Q: The target is a DUF4180 domain-containing protein from Clostridium.

Target sequence: MNFTYQIIPCNTGSYLDIIAAKNRIETEQHAIDLMCLCTENNTNNLCVHSQALSDQFFLLSSGSAGGILQKFVNYHIRTAIVLETGMELPVRFQEMMLEANKGNEFHFFFSKNEAEQWLMCVQGRLSHG

Starting nanobody, numbered sequentially: QVQLVESGGGSVQAGGSLRLSCAASGNTLSTYVVGWFRQAPGKEREGVAALRVAVGIKYYADSVKGRFTVSLDNAKNTVYLQMNSLKPEDTALYYCAAVSSRDSGNSLDPGAYAYWGQGTQVTVSA

All structures and binding effects here are computed predictions rather than measurements.

Binder Tyr59, in CDR2, rests against target Glu84, Gly86 and Met87. What does p.Tyr59Asp do?

A: It underperforms badly in silico, yielding no reliable pose. Aspartate probably fails to cover this loop and brings negative charge near target Glu84.

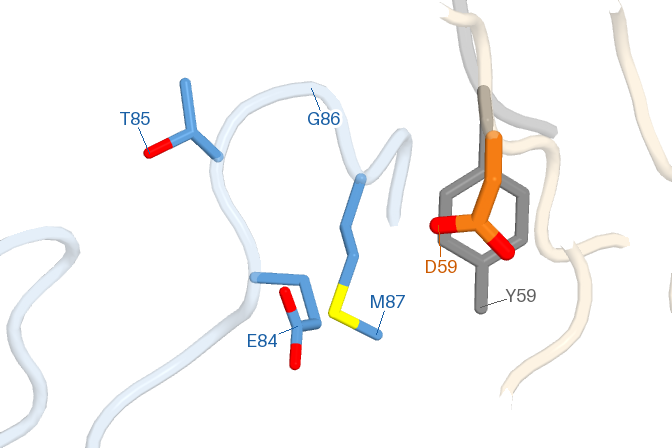
The p.Tyr59Asp site beside target Glu84, Gly86 and Met87, with the old side chain gray, the new one orange and target residues blue. Each close-up shows one of several predicted models, with close polar atoms joined by dashes; some don't hold up in repeat predictions, and the text doesn't count them.

Q: In CDR3, binder Ser107 hydrogen-bonds to target Glu84 through both backbone and side chain. How does p.Ser107Leu fare?

A: This mutation underperforms in silico. Leucine makes no lasting target contact, plausibly because it is bulkier and lacks the hydroxyl.

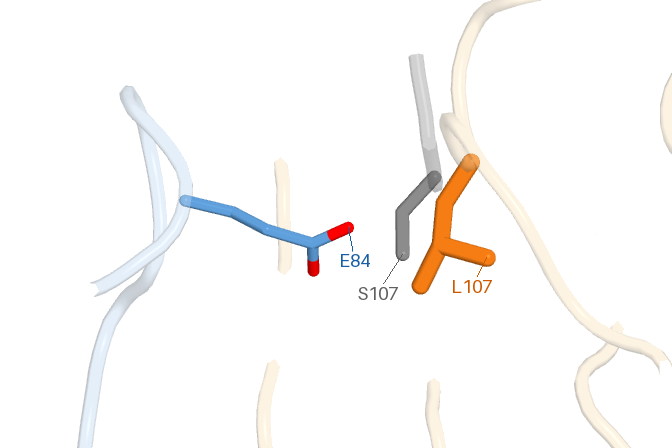
A close-up of p.Ser107Leu with target Glu84.

Q: And p.Ser101Glu + p.Ser107Tyr? Binder Ser101, also in CDR3, grazes target Arg24 and Asp55, while Ser107 holds target Glu84.

A: The pair underperforms severely in silico. No dependable pose emerges. Glutamate may repel target Asp55, or tyrosine may not fit the serine's space.

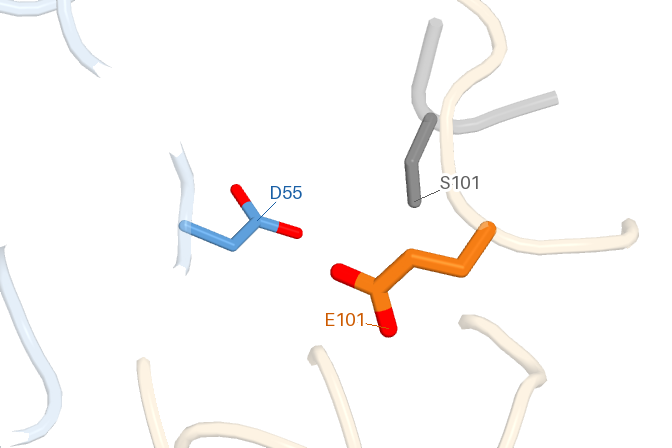
The p.Ser101Glu site near target Asp55.

Q: Binder Ile57, in CDR2, leans on target Phe58 and Met87, and Tyr59 covers the target's Glu84 loop. What about p.Ile57Thr + p.Tyr59Thr?

A: In silico, it underperforms by a wide margin, with no trustworthy pose. Both replacements shed nonpolar surface around target Met87, a likely cost that cannot be assigned to either alone.

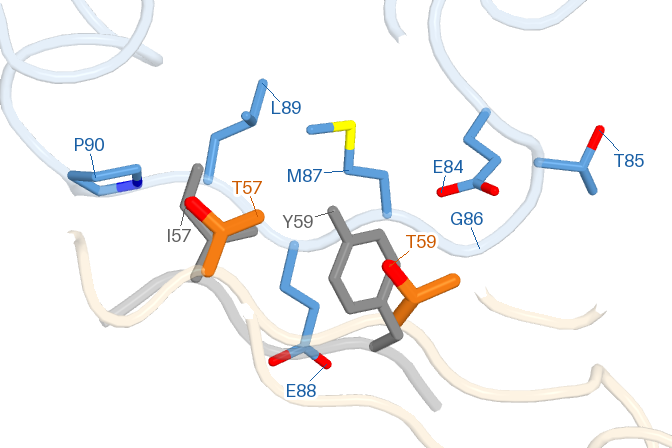
Both p.Ile57Thr and p.Tyr59Thr along target Glu84 to Pro90.

Q: Binder Asn106, in CDR3, lies against target Glu84. What comes of p.Asn106Tyr?

A: It outperforms the parent sequence in silico and is carried forward. Tyrosine contacts target Gln51 as well as Glu84, so its broad ring probably covers more surface.

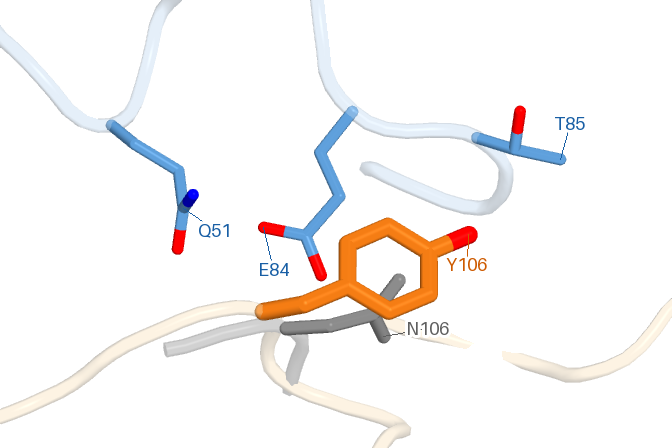
A view of p.Asn106Tyr with target Gln51, Glu84 and Thr85.

Q: Binder Val55, in CDR2, sits against target Asp55, and Ser101 skims target Arg24 and Asp55. How does p.Val55Tyr + p.Ser101Arg compare?

A: This step underperforms in silico, so the parent sequence stays. Tyrosine touches target Asp55, Gln56 and Leu59 and hydrogen-bonds to Gln56; arginine meets target Asp55 without a salt bridge. Binder Ile57 and Tyr60 lose packing on target Pro90 and Glu88, respectively, which may outweigh those gains.

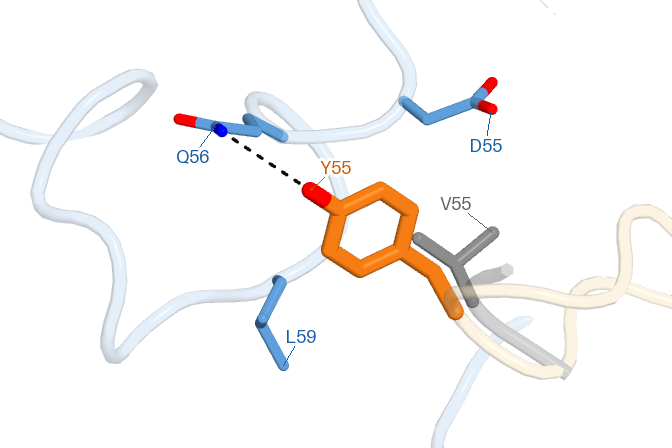
The p.Val55Tyr site with target Asp55, Gln56 and Leu59.

Q: What about p.Tyr59Phe + p.Ser101Arg, with binder Tyr59 on target Glu84, Gly86 and Met87, and Ser101 just reaching target Arg24 and Asp55?

A: The combination outperforms in silico and becomes the parent sequence. Phenylalanine keeps the ring's contacts. Arg101 forms a salt bridge with target Asp55 and a backbone hydrogen bond to target Arg24, despite their like charges. Binder Arg52 gains a salt bridge to target Glu84. Better charge pairing may explain the gain, but neither mutation is isolated.

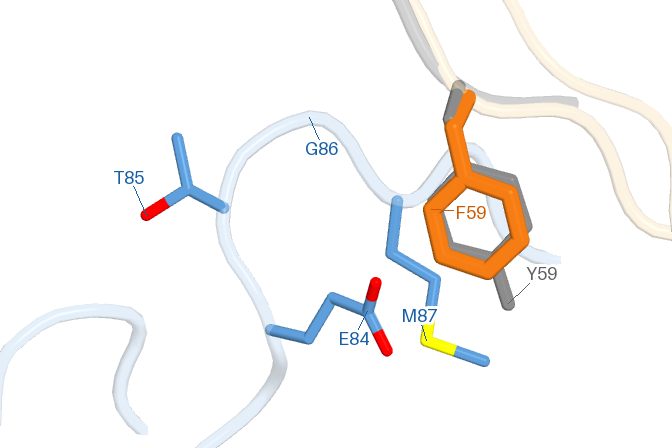
A close-up of p.Tyr59Phe against target Glu84 to Met87.

Q: Binder Phe59 now covers that loop, and Arg102 in CDR3 brushes target Arg24. What follows from p.Phe59Leu + p.Arg102Leu?

A: It underperforms heavily in silico. Leu59 touches the same residues and Leu102 makes a backbone hydrogen bond to target Arg24, but binder Arg101 stops packing against target Arg24 and Asp55. That loss or the missing ring could be responsible.

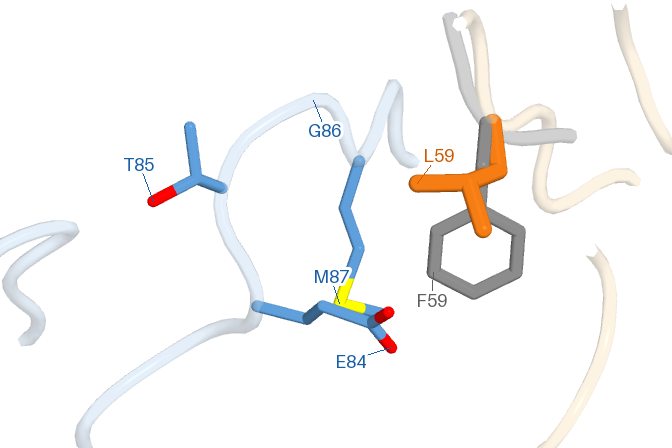
The p.Phe59Leu site beside target Glu84, Gly86 and Met87.

Q: Take p.Phe59Tyr + p.Ser107Lys, where binder Phe59 lies on target Glu84, Gly86 and Met87, and Ser107 hydrogen-bonds to Glu84.

A: The result underperforms sharply in silico. Tyrosine retains only target Met87, lysine hardly reaches target Glu84, and binder Arg52 loses its bridge there. An opposite charge seems a poor substitute for serine's close hydrogen bonds, though the tyrosine may contribute.

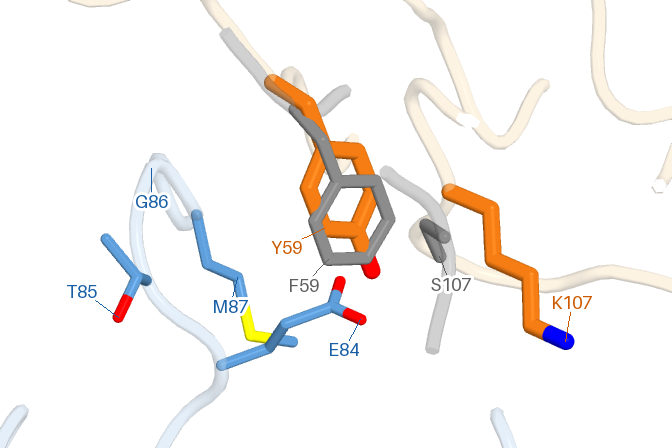
The p.Phe59Tyr + p.Ser107Lys sites with target Glu84 to Met87.

Q: And p.Phe59Tyr + p.Tyr106Asn? Binder Phe59 covers the target's Glu84 loop, and Tyr106 contacts target Gln51 and Glu84.

A: These reversions greatly underperform in silico. Tyr59 keeps the loop contacts, but asparagine only grazes target Glu84, and binder Arg52 again loses that bridge. Of the retained mutations only p.Ser101Arg is left, so it apparently cannot supply the whole gain.

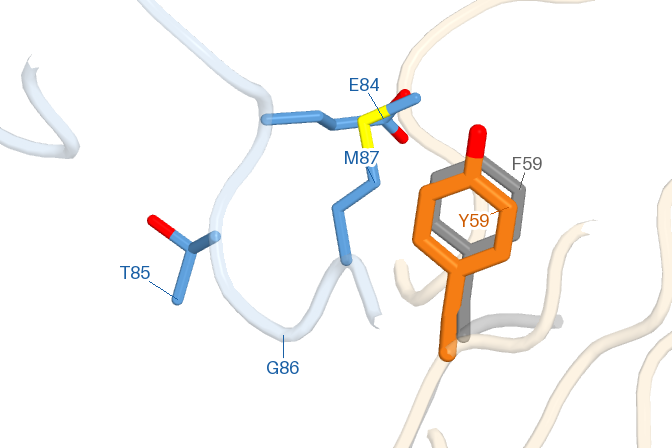
A view of p.Phe59Tyr by target Glu84, Gly86 and Met87.

Q: Binder Val55 currently touches target Asp55 and Leu59. What does p.Val55Tyr do alone?

A: Here it outperforms in silico and joins the parent sequence. Tyrosine keeps both contacts and adds packing and a hydrogen bond with target Gln56, likely benefiting from its reach along the helix. The earlier design combining it with Arg101 had Tyr59 rather than Phe59, so context appears to matter.

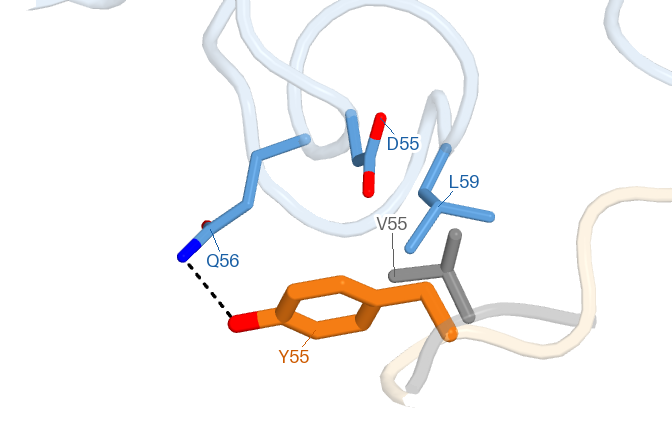
A close-up of p.Val55Tyr with target Asp55, Gln56 and Leu59.

Q: Binder Arg52, in CDR2, forms salt bridges with target Asp55 and Glu84. How about p.Arg52Lys?

A: A large drop follows: it underperforms in silico. Lysine bridges only target Asp55, and binder Arg101 loses its hydrogen bond to target Arg24. Arginine's broad guanidinium group probably spans the two acids better than a single amine.

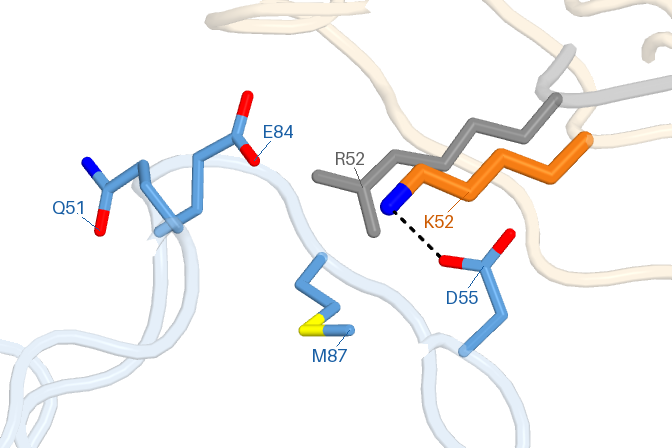
The p.Arg52Lys site among target Gln51, Asp55, Glu84 and Met87.

Q: In CDR3, binder Arg102 skims target Arg24, and Asp103 has no persistent target contact. What of p.Arg102Ser + p.Asp103Ser?

A: Together they underperform in silico. Ser102 has no stable contact, and Ser103 gains a backbone hydrogen bond to target Arg24. However, binder Arg52 loses its bridge to target Glu84, and Arg101 its bridge to target Asp55. The original pair may help shape CDR3.

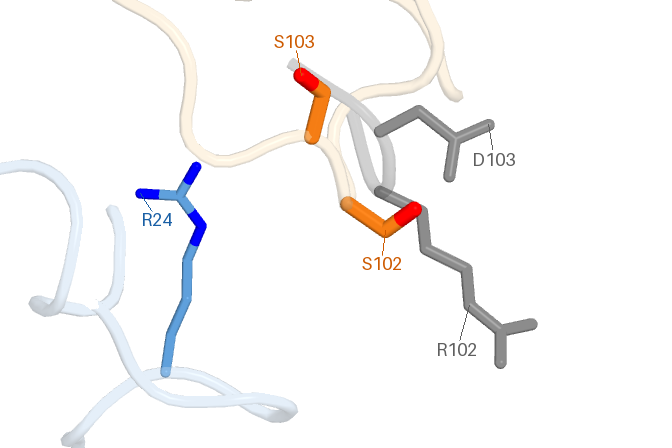
Both p.Arg102Ser and p.Asp103Ser near target Arg24.

Q: Binder Ile57 now rests on target Asp55 and Met87. What happens with p.Ile57Asn?

A: It underperforms drastically in silico. Asparagine only brushes target Asp55, Phe58 and Met87, and binder Arg52's bridge to target Glu84 disappears. A polar amide probably suits this largely hydrophobic patch poorly.

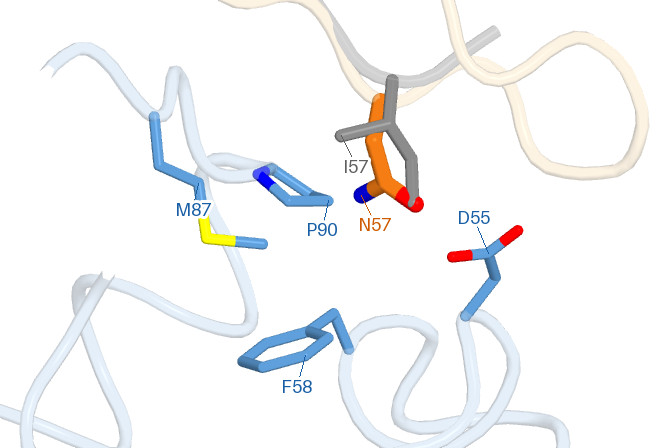
A view of p.Ile57Asn with target Asp55, Phe58, Met87 and Pro90.

Q: Consider p.Ile57Arg + p.Ser104Thr. Binder Ile57 contacts target Asp55 and Met87, while Ser104 in CDR3 makes backbone hydrogen bonds to target Arg24 and Gln51.

A: In silico, this step underperforms by far. Arginine bridges target Asp55, touches Met87 and hydrogen-bonds to the backbone of target Ser50 and Leu53. But the pose shifts, Thr104 holds no contact, and binder Tyr55 leaves target Asp55 and Gln56. Either mutation might drive the displacement.

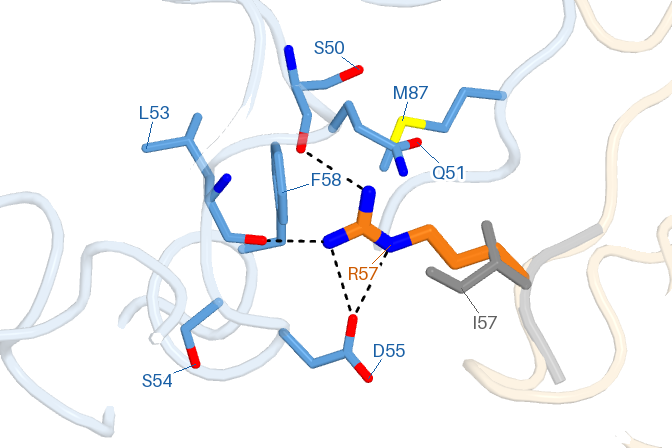
The p.Ile57Arg site near target Ser50, Leu53, Asp55 and Met87, with the old binder laid onto the new pose.

Q: Which design comes out best?

A: The one carrying p.Val55Tyr + p.Tyr59Phe + p.Ser101Arg + p.Asn106Tyr. It far outperforms the starting nanobody in silico, with a confidently predicted interface.

Final sequence: QVQLVESGGGSVQAGGSLRLSCAASGNTLSTYVVGWFRQAPGKEREGVAALRVAYGIKFYADSVKGRFTVSLDNAKNTVYLQMNSLKPEDTALYYCAAVSRRDSGYSLDPGAYAYWGQGTQVTVSA

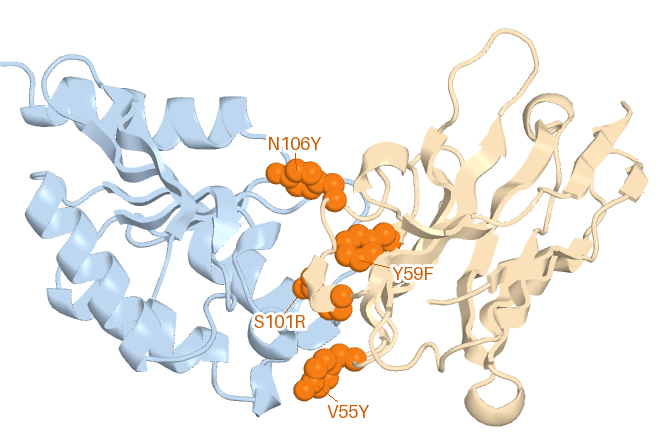
The final complex, with the target pale blue, the binder pale orange and the changed side chains as orange spheres.

Q: What does this target want from a binder?

A: The predictions favor arginine at binder position 52, spanning target Asp55 and Glu84, with Arg101 also pairing with Asp55. They favor hydrophobic Ile57 and aromatic Phe59 around target Met87, Tyr55 reaching target Gln56 and Leu59 in that setting, and Tyr106 against target Glu84.

Small serines at binder positions 104 and 107 supply hydrogen bonds, the first to target Arg24 and Gln51 and the second to target Glu84. Binder Lys58 and framework Tyr60, never varied, pair backbone to backbone with target Glu88 and Gly86, respectively.

The predictions disfavor lysine at binder position 52, polar replacements at 57, aspartate at 59 and bulky side chains at 107. They also suggest caution with seemingly idle CDR3 residues, whose replacement can cost salt bridges elsewhere.